Client: A methionine on one of its helices marks the site that interests me on phosphopantetheine adenylyltransferase, an enzyme of coenzyme A synthesis.

The target's sequence is: MTIALFPGSFDPITNGHVETAKKAAQMFDKVFVVAMTNTSKKYLFTAEERTAFAKDALKNISNIEVLEKPEELTVKLAHELKANVIVRGVRNSADFLYEQEIAGINKRLAPDINTVLLFSSPDNSFVASSMIKELARFDEDVSQFLPIKAAKALRKKLRHE

My starting minibinder is: MLFSSKLVIVVKEDEKSLEIGIKAAQNYARKNKEPGYVLVPEGEDVTEYYIDEDGNVYEEEEQ

The predicted pose of the binder on its target:
Amino acid sequence: MTIALFPGSFDPITNGHVETAKKAAQMFDKVFVVAMTNTSKKYLFTAEERTAFAKDALKNISNIEVLEKPEELTVKLAHELKANVIVRGVRNSADFLYEQEIAGINKRLAPDINTVLLFSSPDNSFVASSMIKELARFDEDVSQFLPIKAAKALRKKLRHE
Amino acid sequence: MLFSSKLVIVVKEDEKSLEIGIKAAQNYARKNKEPGYVLVPEGEDVTEYYIDEDGNVYEEEEQ
């Protein structure tokens, strides 16, 4: 039984994140999608909101479980969940270089845990959550990049109402 | 190329990571009837494995 961990901020979850989670669910027996919260980082959405968006977006995939957790070393979280694979999505060459370096560090910290990097399809490869947030601040319709609940919540949040 | 619609998985160069990556690609390919690639960076080189839609594994023969 291979259990994979897909950690991230998911602030909010994007269609790129959903693509990565769906691919992982077809590769491994179980996937934990974990919304991580770092107390030193500001988020647009609360941990509960980020987790709820992810749960709704992934609700039809039976071997995915969505959790929220305070930030810790990824390999430590993997051990707690009995996951032996870390999954990360990469959108471009910059993401690849960064994630490859982190994977090397994680392997040194926990040799029993392996990292799999999954590249985004062309439709999702160039849109970061930060870019989506900026577009929404300028009243652009960003629903094409986000699951429906996340898109609605983002529009409402940035209207200052 | 690396951003095509095909499955692309990248794993570290150790035996266990390669085994996990190949098995993951095989599972995906069989379920979706789609080919995929597993890339193993090794310093400045990259070893490429092609997985066909039935899960057969081929190492890239460049020359």

Consultant: Nothing here is measured in a lab; structures and outcomes alike are computed predictions. Each design mutates the best binder so far, which I call the parent. Your starting sequence, the first parent, has no reliable placement on the target.

Client: Consider D45K with E62L. Do they raise, lower or preserve binding?

Consultant: They leave predicted binding about the same. Binder position 45 is in the third strand and 62 is in a loop. The placement is uncertain before and after, so there are no contacts to interpret. The parent stays.

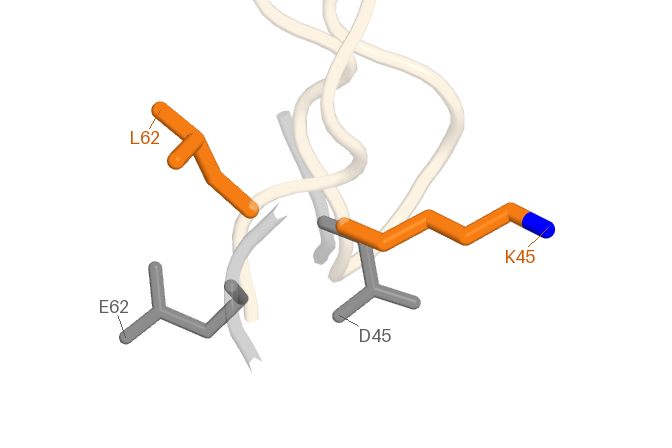
Binder mutations D45K and E62L, with no target residue near enough to draw; close-ups show old side chains in gray, new ones in orange and target residues in blue. In every panel, a dashed line is a polar contact in that particular model; the description keeps to bonds found in a majority of the models.

Client: Could S5A with K12Q give the binder a tighter hold?

Consultant: Yes, a far tighter predicted hold, now with a defined pose. Both are loop positions. The binder's A5 makes no lasting contact, but its Q12 hydrogen-bonds to the backbone of target A103 and T115 and rests against A103 and K107. Plausibly a neutral amide fits where lysine would be repelled by target K107, though the mutations aren't separated. This design becomes the parent.

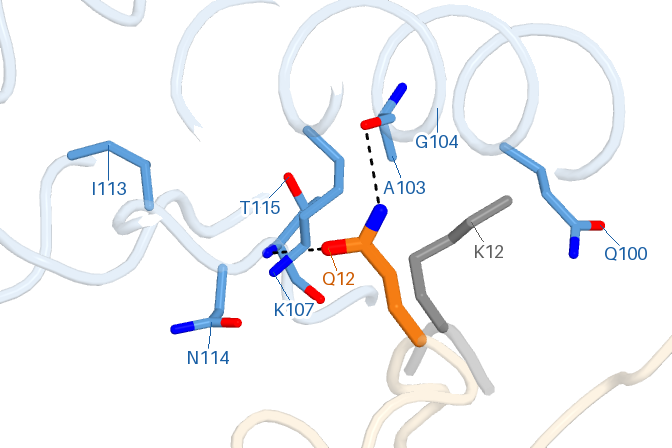
K12Q with target Q100, A103, G104, K107, I113, N114 and T115.

Client: Does it bind better with S17R and N32L?

Consultant: No, it is predicted to bind far worse. In the parent's helix, S17 hydrogen-bonds to target N114, and N32 to target Q26. Arginine is much bulkier than serine, and leucine's side chain cannot hydrogen-bond. Either might matter, but no dependable pose remains to show which.

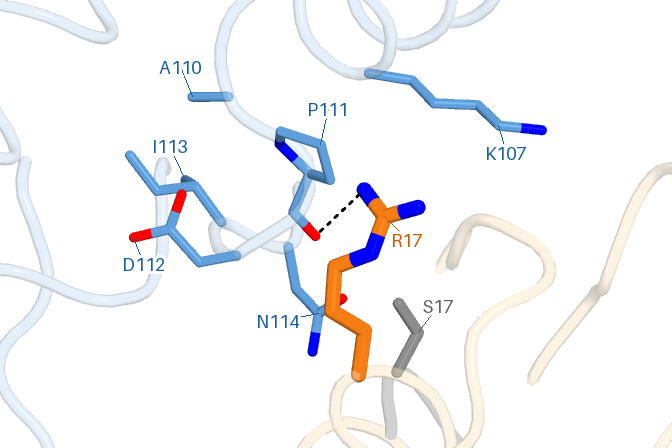
S17R with target K107 and A110 through N114.

Client: Consider V10Q with V11I. Is binding raised, lowered or preserved?

Consultant: Lowered, in the prediction. On the binder's first strand, Q10 keeps the valine's backbone hydrogen bond to target L117 and its packing against F96 and F119. Binder position 11 only grazes target T115 and V116 either way. The contacts don't explain the drop, although a polar amide may suit two phenylalanines less well than valine does.

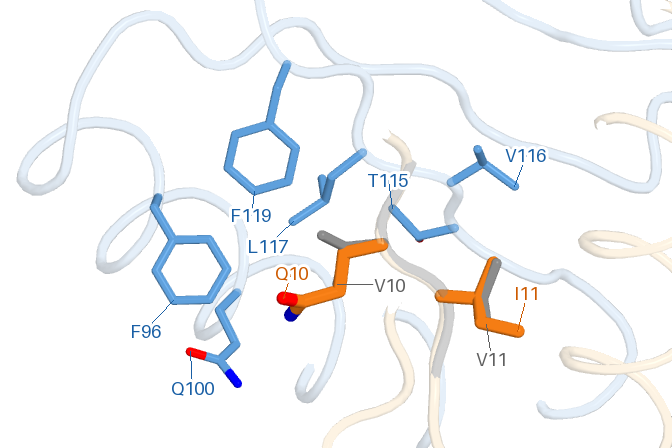
V10Q and V11I with target F96, Q100, T115, V116, L117 and F119.

Client: Could A24E with Y28F tighten the hold?

Consultant: No, the computed hold is far looser, with no trustworthy pose. On the parent's helix, A24 sits against target M27 and F28, while Y28 lies along target K23, Q26 and M27. A charged glutamate probably suits that greasy patch poorly, but losing the tyrosine's hydroxyl may also contribute.

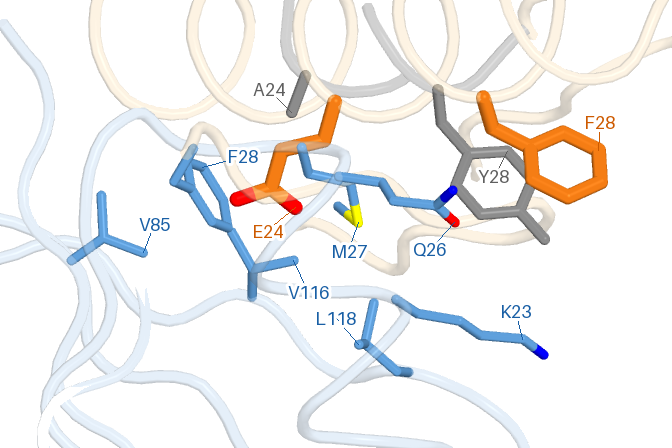
Y28F and A24E laid onto the parent's pose, with target K23, Q26, M27, F28, V85, V116 and L118.

Client: Does the binder do better with I20V and A24Y?

Consultant: No, far worse by prediction, and its placement becomes uncertain. The parent's I20, also on the helix, leans on target V85 and N114. Valine shortens that reach, while tyrosine puts a large ring where only a methyl group meets target M27 and F28. A gap, crowding or both could be responsible.

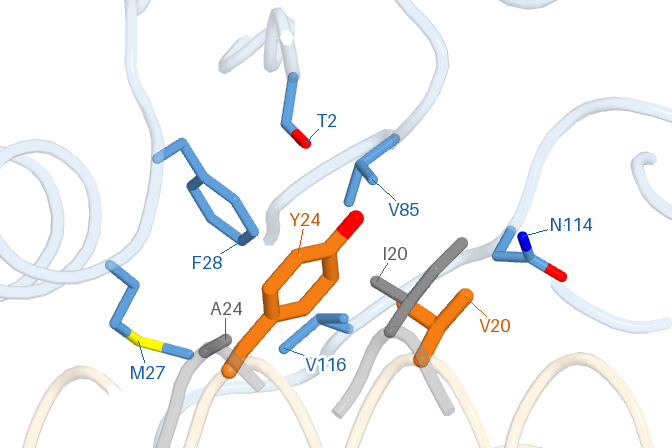
A24Y and I20V with target T2, M27, F28, V85, N114 and V116.

Client: Consider N27F with Y28S. Does binding rise, fall or hold?

Consultant: Predicted binding falls sharply. Binder F27 touches target Q26 and M27 but lacks the asparagine's hydrogen bond to the M27 backbone. Binder S28 hardly reaches the helix the tyrosine covers. Those losses seem to outweigh a new contact between binder P41 and target F96.

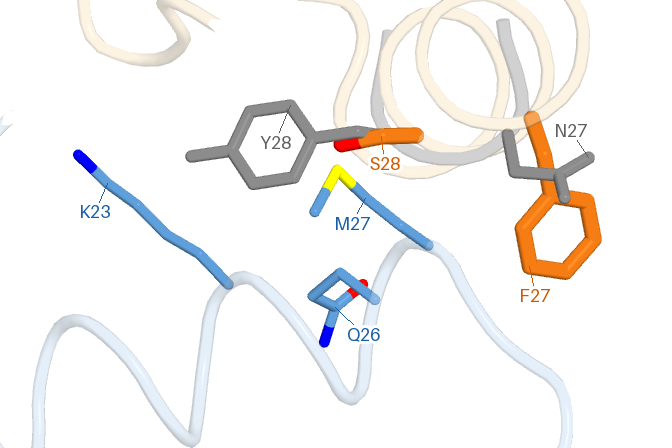
N27F and Y28S with target K23, Q26 and M27.

Client: Could S17E with K31Y give a firmer grip?

Consultant: No, a looser one is expected. Binder E17 trades the serine's hydrogen bond to target N114 for a salt bridge with K107, a bond to the T115 backbone and packing on N114 and T115. Meanwhile binder Q12 loses its own links to K107 and the T115 backbone, bonding to the backbone of target G104 instead, so the two may compete for partners. Binder Y31 still touches target Q26 but lacks the lysine's bond to its backbone, and binder I9 leaves target V116.

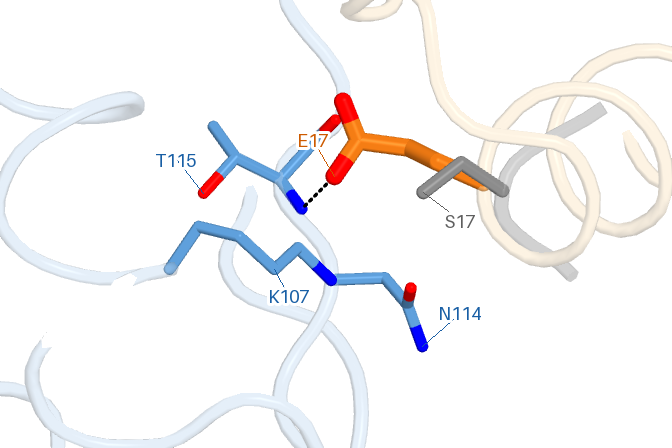
S17E with target K107, N114 and T115.

Client: Does it bind better with K6G and E42K?

Consultant: Yes, better in the prediction, and both carry forward into the new parent. The contacts don't show why. Binder loop position 6 loses a backbone hydrogen bond to target K23, and position 42, in the second strand, has no regular partner before or after. Loop flexibility or overall charge could be involved.

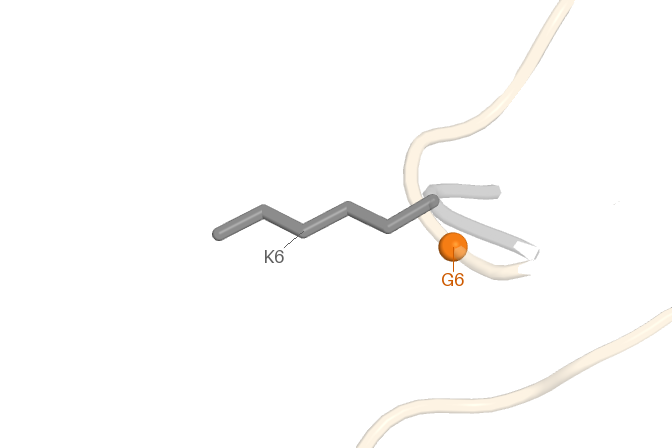
K6G, with no target residue close enough to draw.

Client: Consider D45K with E59K. Do they raise, lower or preserve binding?

Consultant: They raise predicted binding, making this the parent. Neither position, in the binder's third and fourth strands, keeps contact with the target before or after. Binder Q12 picks up its packing on target A103 again, which hardly explains the gain. Two acids become bases, so a longer-range charge effect is possible. The earlier design with D45K shows no benefit, but it has a different partner mutation and no settled pose.

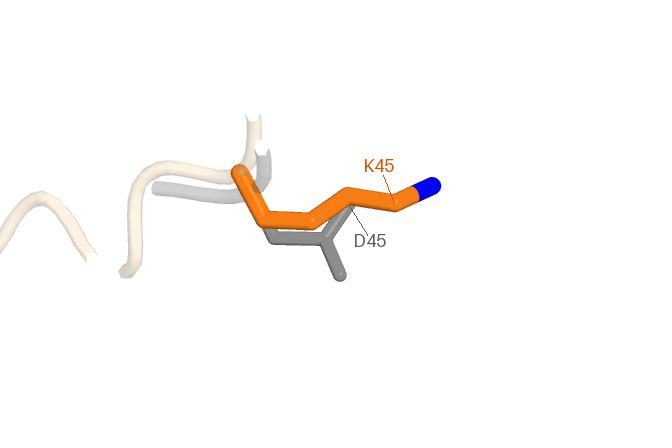
D45K, with no target residue within drawing distance.

Client: Could Q12V with S17T tighten the hold?

Consultant: No, the modelled hold is looser. Binder T17 keeps the hydrogen bond to target N114. Binder V12 still meets target A103 and K107 but cannot make glutamine's bonds to the A103 and T115 backbone. The pose also shifts: binder L7 moves from target K23 and M27 to F119, binder V8 loses its backbone pairing with F119 and meets M27, and binder F3 reaches target P122. I suspect the glutamine helps keep the binder aligned.

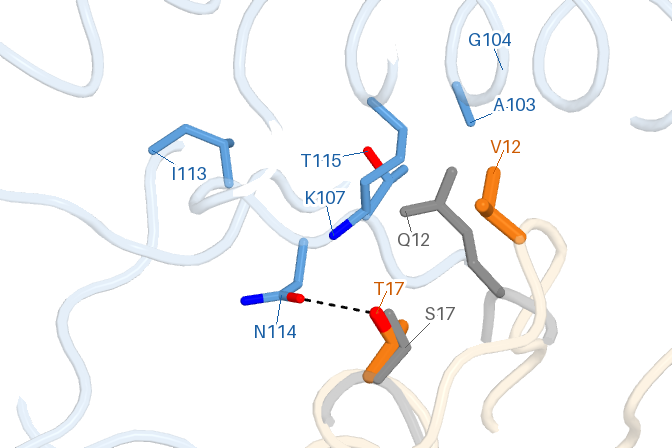
Q12V and S17T with target A103, G104, K107, I113, N114 and T115.

Client: Is binding better with D14M and A24L?

Consultant: No, it is computed to be far worse, with no clear placement. Methionine cannot form the salt bridge that the parent's loop residue D14 makes with target K107, and leucine may be too large against target M27 and F28. The two effects can't be separated.

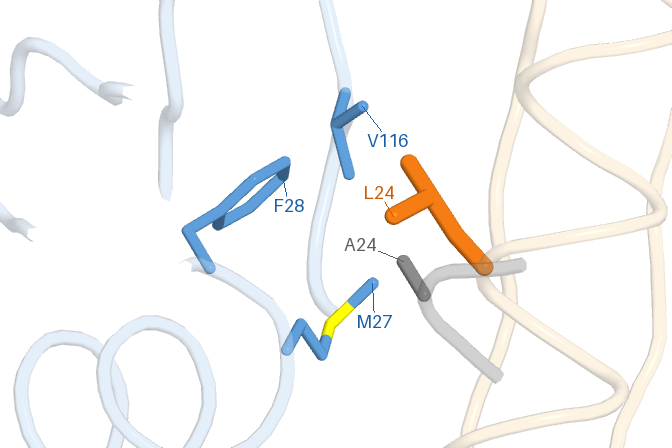
A24L with target M27, F28 and V116.

Client: Consider L7D with D14E. Which way does binding go?

Consultant: Steeply down, as predicted binding. The parent's L7, on its first strand, nestles against target K23 and M27, whereas aspartate finds no stable contact. Binder E14 touches target K107 but loses the salt bridge, and binder Q12 stops packing on target A103. Keeping the charge evidently doesn't guarantee keeping the geometry.

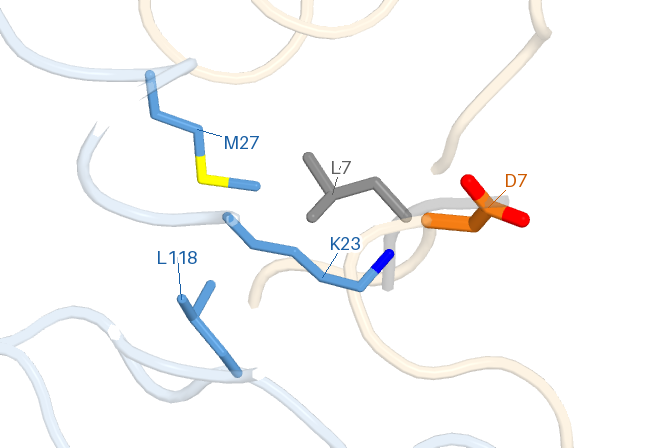
L7D with target K23, M27 and L118.

Client: Could K31T with N32S give a tighter hold?

Consultant: No, the predicted hold stays similar, so the parent stands. Both shorter side chains lose their hydrogen bonds to target Q26 and merely brush it. Binder Y28 gains a backbone hydrogen bond with Q26, while binder V10 loses packing on target L117. This end of the binder's helix appears fairly forgiving.

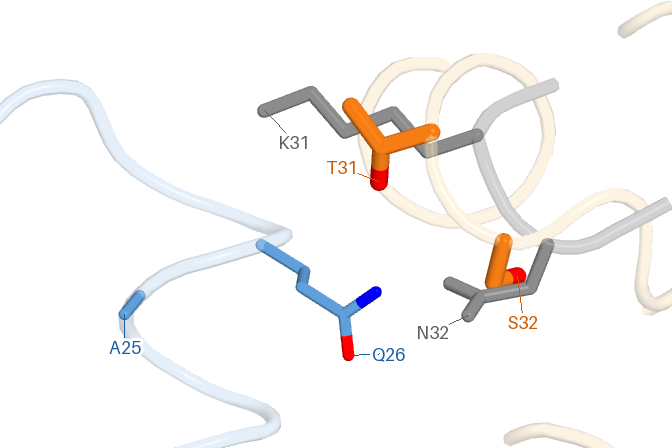
K31T and N32S with target A25 and Q26.

Client: Does it bind better with K16L and A24L?

Consultant: No, the prediction is far worse, without a credible pose. The parent's K16 only skims target N114, whereas its A24 is seated against target M27 and F28. A24L loses the pose with two different partner mutations, which suggests crowding there without proving it.

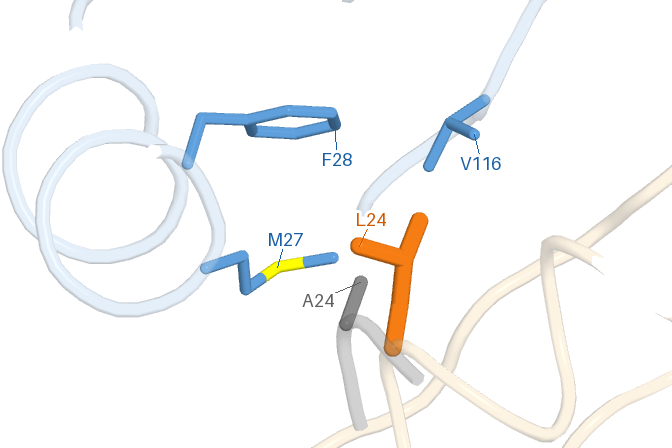
A24L beside target M27, F28 and V116.

Client: Consider A24W with N27Y. Is binding raised, lowered or preserved?

Consultant: Greatly lowered in the prediction, and the pose is different. Both binder positions leave target M27. W24 now lies against target V90, N92, S93, F96 and F119, and Y27 against target F96, L97 and Q100. The original arrangement probably cannot accommodate the added bulk, and plentiful contacts elsewhere don't make a better design.

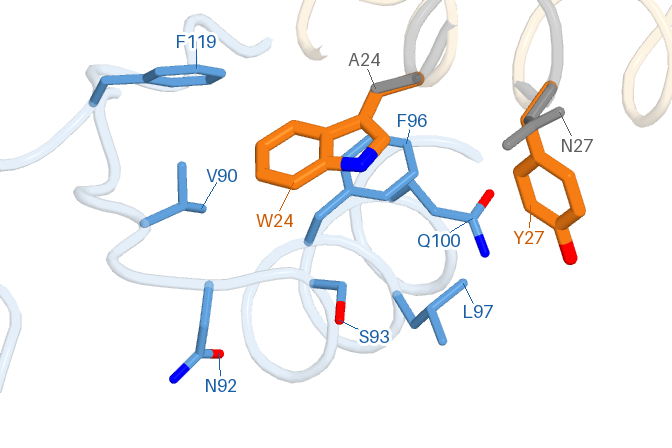
A24W and N27Y, with the parent laid onto the new pose, near target V90, N92, S93, F96, L97, Q100 and F119.

Client: Could K16F with Y28L strengthen the hold?

Consultant: No, a far weaker hold is expected, and the binder has no reliable placement. Leucine may fail to replace the tyrosine's broad contact with target K23, Q26 and M27. But although binder K16 scarcely touches target N114, both designs that make it hydrophobic fare badly, so I can't dismiss it.

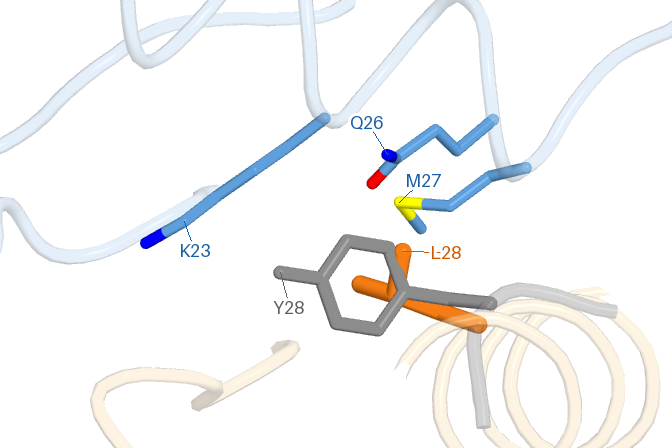
Y28L with target K23, Q26 and M27.

Client: Does the binder do better with I9L and P41K?

Consultant: No, its modelled binding is far worse. The parent's I9 fits against target M27, V116 and L118. L9 instead meets target F96, L117 and F119 and bonds to the L117 backbone, as V10 does in the parent. Binder L7 and V8 change partners too, and V8 loses its backbone bond to target F119, so the strand seems to slip by one residue. Binder K41 rests on target F96, which the proline only grazes. Either mutation could cause the slip.

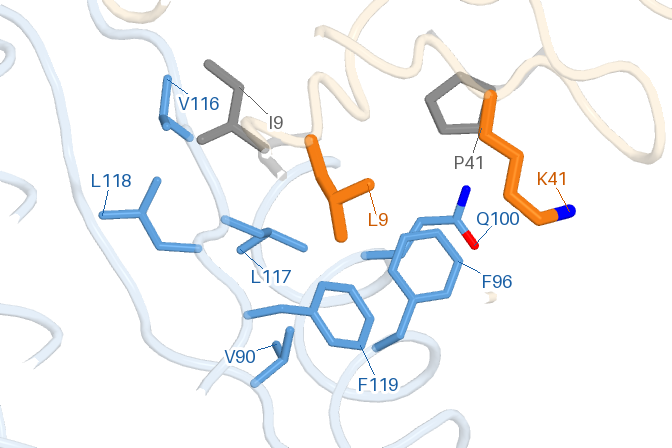
I9L and P41K with target V90, F96, Q100 and V116 through F119.

Client: Consider N27Q with Y28R. Do they raise, lower or preserve binding?

Consultant: They lower predicted binding. Binder Q27 keeps the hydrogen bond to the backbone of target M27 but no longer packs against it. Binder R28 hydrogen-bonds to target Q26 and lies on Q26 and M27, yet misses K23. Binder L7 also leaves target K23, and binder K31 loses packing on Q26. The added hydrogen bond apparently doesn't repay the lost packing.

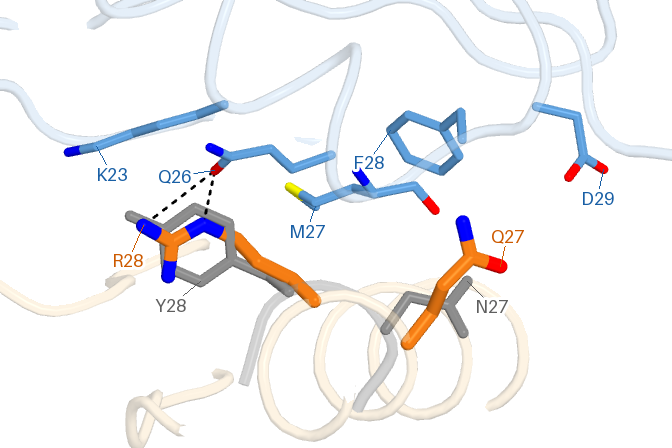
Y28R and N27Q with target K23, Q26, M27, F28 and D29.

Client: Which design is best overall?

Consultant: The one carrying S5A, K6G, K12Q, E42K, D45K and E59K. It has a confidently modelled interface and is predicted to bind far better than the start.

Its sequence is: MLFSAGLVIVVQEDEKSLEIGIKAAQNYARKNKEPGYVLVPKGEKVTEYYIDEDGNVYKEEEQ

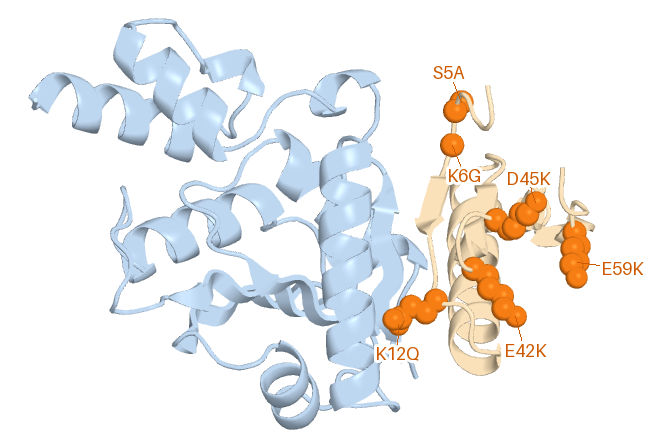
The whole final complex, with the target in pale blue, the binder in pale orange and side chains that differ from the start as orange spheres.

Client: So what does this target want from a binder?

Consultant: The mutations come in pairs, so preferences at single positions are inferences. The predictions favor a hydrophobic binder strand, with V8 and V10 pairing backbones with target F119 and L117, and L7 and I9 covering target M27. In the following loop, they favor Q12, whose amide reaches the backbone of target A103 and T115, and the short acid D14 facing target K107.

On the binder's helix, they favor small, polar S17 at target N114, hydrophobic I20 at target V85, and tiny A24 against target M27 and F28. Binder N27 supplies an amide for the backbone of that methionine, and Y28 a broad ring along the target's helix. Binder positions 31 and 32 tolerate smaller polar residues, and swapping acids for lysines away from the interface accompanies gains that the contacts don't explain.

The predictions disfavor bulk at binder position 24, replacing the tyrosine at 28, polar residues at 7 or 10, changes that slide the strand out of register, and new polar contacts gained at the expense of existing ones.